# Shaping a nanobody against PTPN20

The surface of human PTPN20 (tyrosine-protein phosphatase non-receptor type 20) covered here combines a stretch of strand, the loop that follows it and neighbouring helices. It offers a binder a mixture of oily, polar and charged side chains.

The target sequence: IMQEFMALELKNLPGEFNSGNQPSNREKNRYRDILPYDSTRVPLGKSKDYINASYIRIVNCGEEYFYIATQGPLLSTIDDFWQMVLENNSNVIAMITREIEGGIIKCYHYWPISLKKPLELKHFRVFLENYQILQYFIIRMFQVVEKSTGTSHSVKQLQFTKWPDHGTPASADSFIKYIRYARKSHLTGPMVVHCSAGIGRTGVFLCVDVVFCAIVKNCSFNIMDIVAQMREQRSGMVQTKEQYHFCYDIVLEV

The starting nanobody: QVQLQESGGGLVQPGGSLRLSCAASGFTFSSYYMSWVRQAPGEGREWVSSISSSGSTIYYADSVKGRFTIARDNVKNTLYLLMDSLKSDDTAVYYCAKEGSYTEDSYPDYFDYWGQGTQVTVSS

Here is the predicted structure of the unmutated complex.
């Protein structure tokens, strides 16, 4: 396990970060050094505007699993985030962080706070239709209305609330249930998955989701290969050796 | 037919106590996690507590920890919630909920069956 992780860390990957490094895009990145590759970044609109987000396609046993891995939205990028979700027809957002952890802001509160008042965006209005606070995660149902056309889109957000401030969850069972529920909720477009930076916890989610799908289909899988595929499309996916080991721990528990 | 029937709600003063019960039938009660979920007027549903099938593992929401006690009786197929030190914020309809089966056709929700609920009102 450790040797595999170190081989992934030492692998040279060709890729450029020109869009994310432009001075005009500096304020759109939560972390200066965590950027999407130019080749896989998610473009916004016809002008292909910048958001810190990457398309991720993972192939296993002839099946392709499609995701958007992204940072936790900033106040300045909330409109961009919802535009990305809608333009890609995504119906599931998996949020693997609390807004504040250990006194540090990890993600801005990018959704409407109450059932009574929608979030007003430049081109959209986001309504909180329903929510359920569960033991390990919060389910929020949103209706997003495009102002120009009046068309509406349903989006389910699943916020995992029990990831510890340091390390990985002590019990894999809660995270397993969360991922399975997210997969069952998926209907359209890539799953949008984020934590704070969009590489650590996000990488674990994608890896485990692919492994679970492989197990259901009685197919082989290789965690090192899955993580290698992700890292080719967004730099540093599965950020720490503890997170990499946790991917294996989950598989052993299943 | 899965059926969950809550009882034991009522009006109580702040600091008071109540004991809620949930009678379960139509499934193998001892095989499933059971939960209490509450909903205050105009709010979404809030998870309160869960108990494992055997009763050996228990979870509480931070808002009720130290004040509420969940229990189950697998012989009587009954889930309990003992509520002490009640506050006005505890005013809600309390539902008994069954964790969904991973092998059945699933609903989009995490819990597949709910009771009708029992009203708890905490007011001075």
């Amino acid at each position: 396990i450790m040797q595999e992780f170190m081989a992934l860390e030492l692998k040279n990957l060709p890729g450029e970060f020109n869009s994310g490094n432009q001075p005009s895009n500096r304020e759109k990145n939560r972390y200066r050094d965590i950027l999407p590759y130019d080749s896989t970044r998610v473009p916004l609109g016809k002008s292909k505007d910048y958001i810190n987000a990457s398309y991720i396609r993972i192939v296993n046993c002839g099946e392709e699993y499609f995701y958007i891995a992204t940072q936790g939205p900033l106040l300045s990028t909330i409109d961009d985030f919802w535009q990305m979700v809608l333009e890609n027809n995504s119906n599931v957002i998996a949020m693997i962080t609390r807004e504040i952890e250990g006194g540090i802001i990890k993600c801005y509160h990018y959704w409407p706070i109450s059932l009574k008042k929608p979030l007003e965006l430049k081109h959209f209005r986001v309504f909180l239709e329903n929510y359920q606070i569960l033991q390990y995660f919060i389910i929020r149902m949103f209706q997003v209305v495009e102002k120009s056309t009046g068309t509406s889109h349903s989006v389910k957000q699943l916020q995992f609330t029990k990831w510890p401030d340091h390390g990985t969850p002590a019990s894999a069972d809660s995270f397993i249930k969360y991922i399975r529920y997210a997969r069952k909720s998926h209907l359209t477009g890539p799953m949008v998955v984020h934590c704070s930076a969009g590489i650590g916890r996000t990488g674990v989610f994608l890896c485990v989701d692919v492994v679970f799908c492989a197990i259901v289909k009685n197919c082989s899988f290789n965690i090192m290969d899955i993580v290698a595929q992700m890292r080719e499309q967004r730099s540093g996916m599965v950020q720490t050796k503890e997170q990499y080991h946790f991917c294996y721990d989950i598989v052993l528990e299943v | 037919q899965v059926q969950l029937q809550e009882s034991g709600g009522g009006l109580v003063q702040p600091g008071g106590s109540l004991r809620l019960s949930c009678a379960a039938s139509g499934f193998t009660f001892s095989s499933y996690y059971m939960s209490w979920v509450r909903q205050a007027p105009g709010e979404g549903r809030e998870w309160v507590s869960s108990i494992s099938s055997s009763g050996s593992t228990i979870y509480y929401a931070d808002s009720v920890k130290g004040r509420f006690t969940i229990a189950r009786d697998n012989v009587k197929n009954t889930l309990y919630l003992l509520m002490d030190s009640l506050k006005s914020d505890d005013t809600a309809v309390y539902y008994c909920a069954k964790e969904g089966s991973y092998t059945e056709d699933s609903y989009p929700d995490y819990f597949d069956y709910w009771g009708q609920g029992t009203q708890v009102t905490v007011s001075s």

Every structure and outcome below is a computed prediction, and none has been measured. Each variant is compared with the parent, meaning the best design so far. Numbering runs sequentially along each chain, with no antibody scheme, and residues belong to the nanobody unless marked as the target's.

## Y59D, Y102W and E104L

The first variant changes Y59 in CDR2, the second binding loop, along with Y102 and E104 in CDR3. The starting nanobody has no reliable placement on the target, so the old residues have no contacts to assign. With these mutations, the predicted interaction is greatly reinforced, and the variant becomes the parent.

D59 hydrogen-bonds to target Q135, W102 rests on target I176 and K177, and L104 nestles among target R180, F212, I215, V216 and V254. That largely oily patch plausibly suits leucine better than a charged glutamate, though the three mutations share the credit.

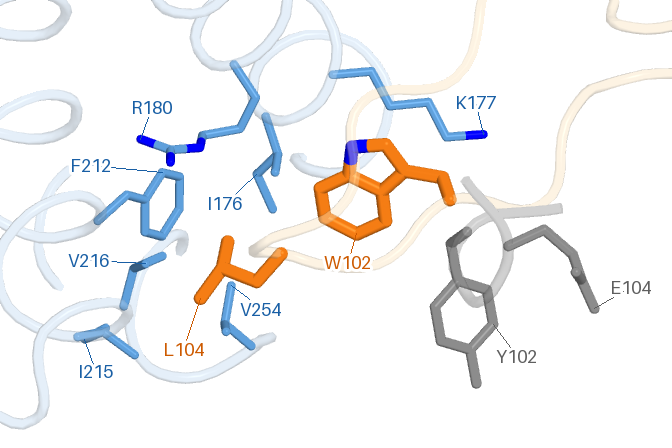
E104L and Y102W near target I176, K177, R180 and F212, with the old binder overlaid on the new pose, old side chains gray, new ones orange and target residues blue. Throughout, dashed lines are the polar contacts of just the one model drawn; the description keeps to bonds found in a majority of the models.

## D59L, Y107I and Y110W

In the parent, D59 bonds to target Q135, Y107 bonds to and lies against target R180 and K184, and Y110 touches target L134 and F137. Predicted binding deteriorates sharply after all three are replaced, so the parent stays.

The nanobody no longer settles into a trustworthy pose. Lost hydrogen bonds may contribute, but the damage cannot be traced to one mutation.

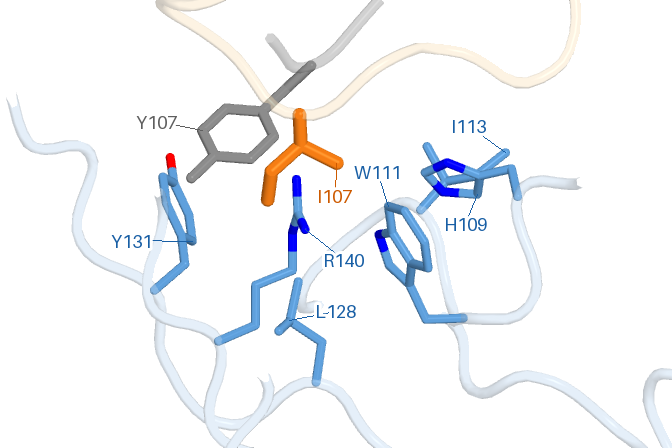
Y107I near target H109, W111, I113 and Y131, with the old binder overlaid on the new pose.

## Y33R, S56G, T57S, I58T and Y113S

None of these five residues, spread over all three CDRs, touches the target consistently. The set is predicted to be slightly affinity-enhancing and is carried forward.

Only R33 gains a contact, a hydrogen bond to target Q135. Arginine's long reach may explain the gain, although it is not tested alone.

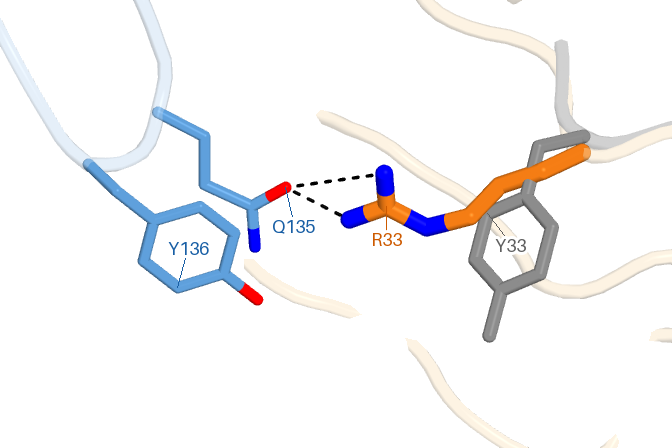
Y33R beside target Q135 and Y136.

## L104Y

L104 sits in the oily patch around target F212, and its backbone hydrogen-bonds to target R180. Tyrosine here slightly undermines the modelled interaction, and leucine is retained.

Y104 still touches target F212, I215 and V254 but loses target R180 and V216. Nearby, W102 and D105 each give up a contact, while Y107 reaches target R183. The larger, more polar side chain seems to nudge the loop out of place.

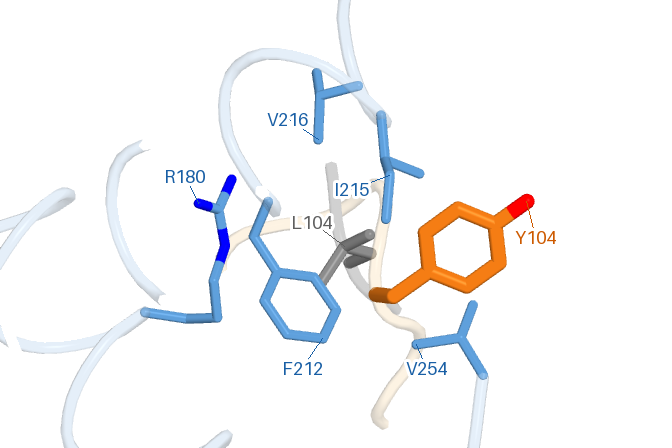
L104Y among target R180, F212, I215, V216 and V254.

## W102Y and L104F

W102 now lies against target I176, K177 and R180, with L104 in the adjoining patch. Computed binding slips a little after this pair of mutations, and neither is kept.

F104 preserves leucine's contacts, whereas Y102 holds only target R180. The smaller ring at 102 is the likelier cause, though phenylalanine could carry its own cost.

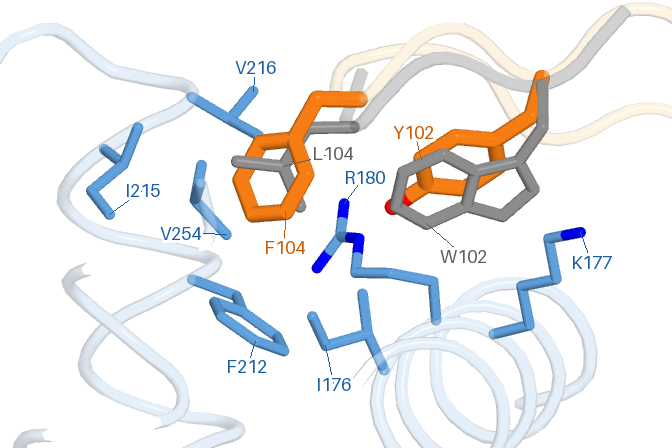
L104F and W102Y near target I176, K177, R180 and F212.

## S106Y

S106 is in CDR3 but makes no lasting contact with the target. The prediction marks S106Y as mildly affinity-enhancing, making this the new parent.

Y106 makes no lasting contact either, and W102 loses touch with target R180. The contacts do not explain the gain.

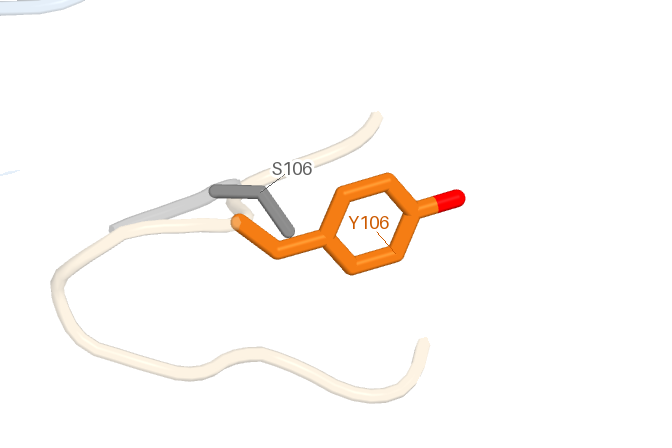
S106Y, with no target residue near enough to draw.

## Y106S and Y110W

This variant returns the noncontacting Y106 to serine and enlarges Y110, which rests on target L134 and F137. The two changes undermine the predicted interaction, and the parent stands.

W110 adds target Y136 and K177 to its contacts, and S106 grazes target K184. The backbone hydrogen bond to that lysine passes from Y107 to D105. Undoing S106Y should cost only a little, so tryptophan probably adds to the loss, perhaps by shifting the loop. Touching more residues need not mean fitting better.

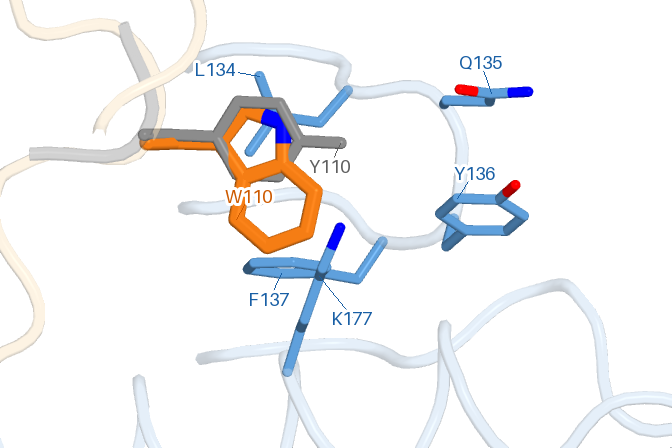
Y110W near target L134, Y136, F137 and K177.

## S101P and Y106S

Neither S101 nor Y106 has a regular partner on the target. Modelled binding weakens slightly after both are changed, and the variant is set aside.

The new residues also stay clear of the target. Elsewhere, R33 loses its bond to target Q135, L104 its contact with target I215, and Y107 its backbone bond to target K184. Proline may constrain the loop, but the return to S106 could alone account for a drop this small.

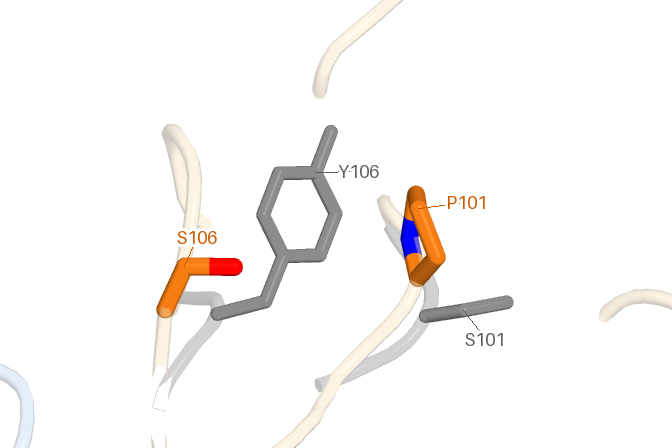
S101P and Y106S, with no target residue in drawing range.

## Y106E and D109E

D109 forms a salt bridge with target K184, while Y106 remains unengaged. Glutamate at both positions is predicted to be about affinity-neutral, and the parent is unchanged.

E109 keeps the salt bridge, suggesting that a longer acid can serve here. E106 finds no partner, and D59 and D105 lose some packing at little apparent cost.

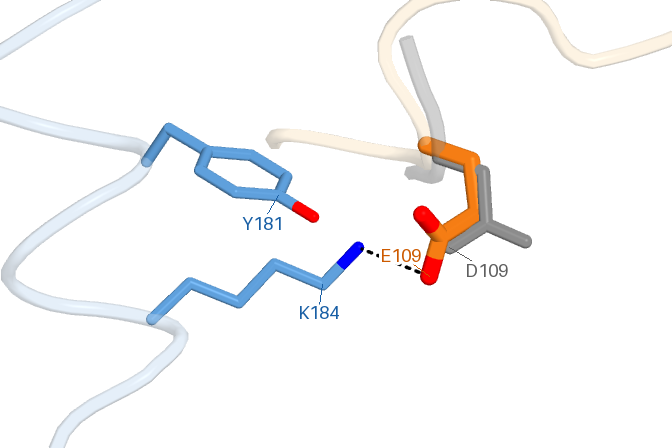
D109E beside target Y181 and K184.

## S50G, S101R, D105Y, Y106D and Y107L

In the parent, S50 of CDR2 brushes target Q135, D105 touches target V216, and Y107 lies along target R180 and K184. S101 and Y106 have no steady partners. Together, the five mutations reinforce the computed interaction, and all pass into the new parent.

L107 keeps the tyrosine's contacts and adds target Y181. Y105 stays on target V216, while G50, R101 and D106 make no consistent contact. P108 gains a backbone hydrogen bond to target Y181, and Y110 now also leans on target K177 and Y181, though D59 loses some packing. A smaller residue at 107 may let CDR3 settle closer to the helix, but no variant isolates that effect.

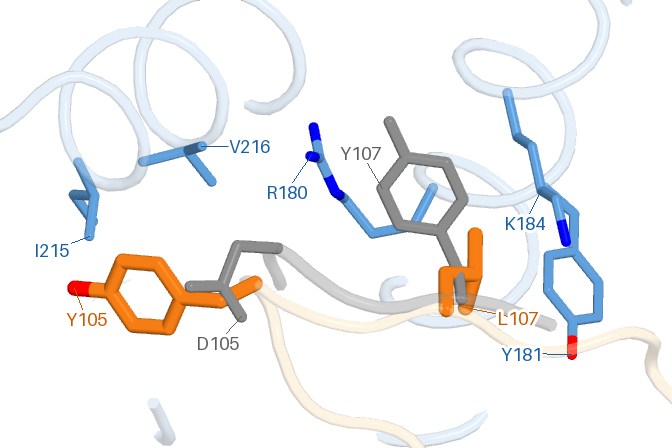
Y107L and D105Y near target R180, Y181, K184 and V216.

## G100A and D109E

G100 in CDR3 has no stable contact, and D109 still pairs with target K184. Predicted binding remains comparable after these mutations, so the parent is retained.

A100 grazes target K177, and E109 only skims target Y181 and K184. The salt bridge disappears without a clear penalty, which suggests that it is not essential.

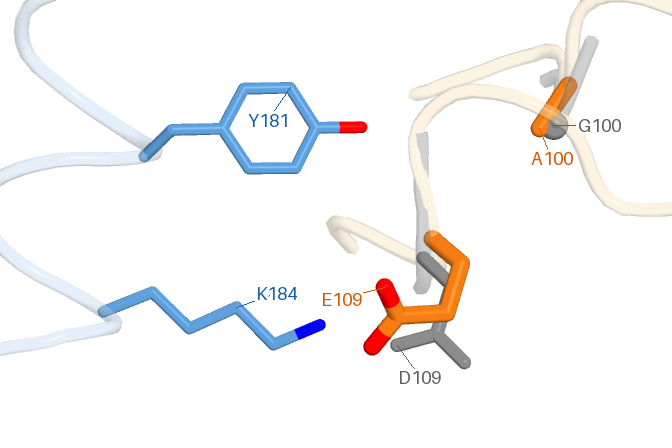
D109E and G100A with target Y181 and K184.

## G100A and R101S

Both G100 and R101 lack a persistent hold on the target. This pair comes out as affinity-neutral in the prediction and is not adopted.

Neither replacement engages the target, and F111 loses contact with target L134. R101 therefore seems unlikely to have driven the earlier five-mutation gain.

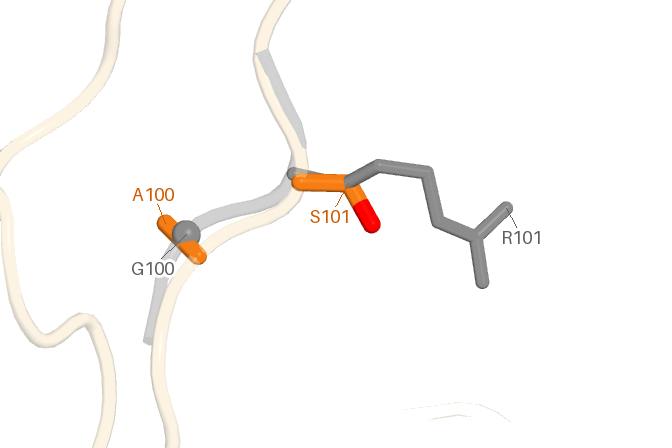
G100A and R101S, with no target residue close enough to show.

## D59T, L107M and Y110F

D59 hydrogen-bonds to target Q135, and L107 lies against target R180, Y181 and K184. Y110 touches target L134, F137, K177 and Y181, with a backbone hydrogen bond to the last. The three substitutions undermine the modelled interaction and are dropped.

T59 scarcely reaches target Q135, M107 loses target Y181, and F110 keeps only target L134. The salt bridge from E99 to target K177 and the bond from P108 to target Y181 also go, while W102 trades target I176 for Y181. These modest changes appear to loosen a shared network, although their individual costs are unknown.

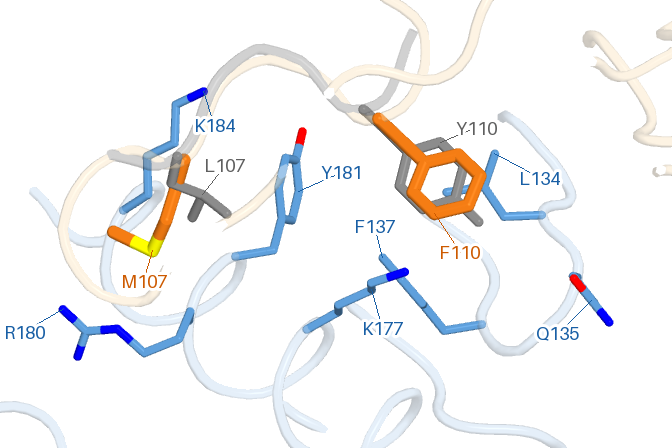
Y110F and L107M near target L134, F137, K177, Y181 and K184.

## G100A, R101S and D109E

Of these three residues, only D109 has a steady partner, target K184. Binding is expected to stay about level with the mutations combined, and the parent remains.

E109 holds the salt bridge this time, A100 brushes target K177, and S101 stays free. All three positions seem tolerant of these substitutions.

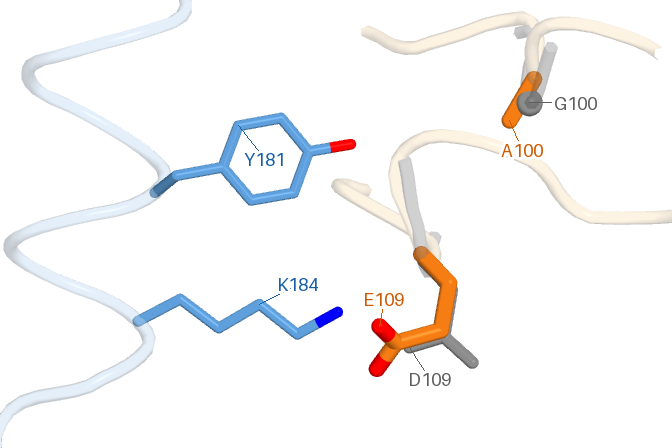
D109E and G100A alongside target Y181 and K184.

## G100A

Here G100, with no regular target contact, is changed alone. The computed verdict is affinity-neutral, and glycine stays.

A100 has no regular contact either, although D59 regains packing against target Q135. There appears to be room for a methyl group but little to gain from it.

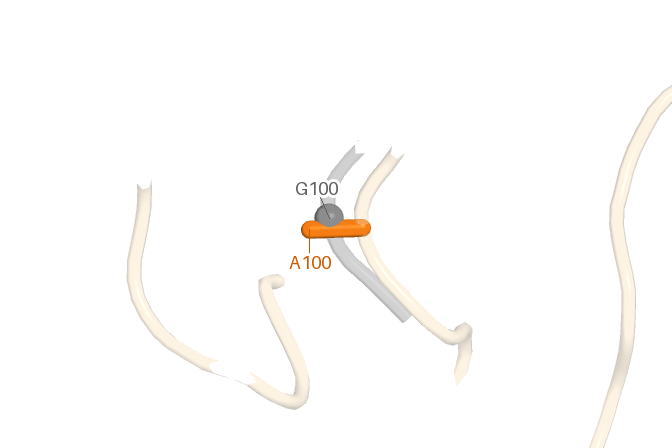
G100A, with no target residue near enough to appear.

## The resulting design

The best design overall is the variant that introduces S50G, S101R, D105Y, Y106D and Y107L. It also inherits Y33R, S56G, T57S, I58T, Y59D, Y102W, E104L and Y113S. Its interface is confidently modelled, and it is predicted to bind far better than the starting nanobody.

Its sequence: QVQLQESGGGLVQPGGSLRLSCAASGFTFSSYRMSWVRQAPGEGREWVSGISSSGGSTDYADSVKGRFTIARDNVKNTLYLLMDSLKSDDTAVYYCAKEGRWTLYDLPDYFDSWGQGTQVTVSS

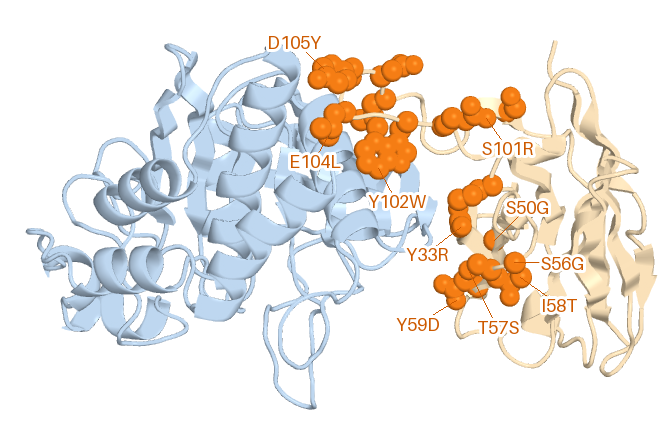
The whole final complex, with the target pale blue, the binder pale orange and side chains that differ from the start as orange spheres.

## What this target wants from a binder

The predictions favor a CDR3 that spreads hydrophobic side chains over the helices: tryptophan at 102 against target I176 and K177, leucine at 104 by target F212 and V254, and leucine at 107 along target R180, Y181 and K184. Tyrosine at 110 links that helical surface to target L134 and F137. Of these choices, only leucine at 104 is tested by a single mutation.

Polar partners complete the modelled interface. R33 and D59 hydrogen-bond to target Q135, and the acids E99 and D109 pair with target K177 and K184. Framework residues 43 to 47, never mutated here, run along the target strand and form backbone hydrogen bonds with its Y131 and I133.

The predictions tolerate alanine at 100, serine or arginine at 101, and either acid at 109. They lean mildly against tyrosine at 104, and against a smaller ring at 102 combined with phenylalanine at 104. The clearest warning concerns D59 and Y110: every variant that replaces either is predicted to bind worse, though always in company with other mutations.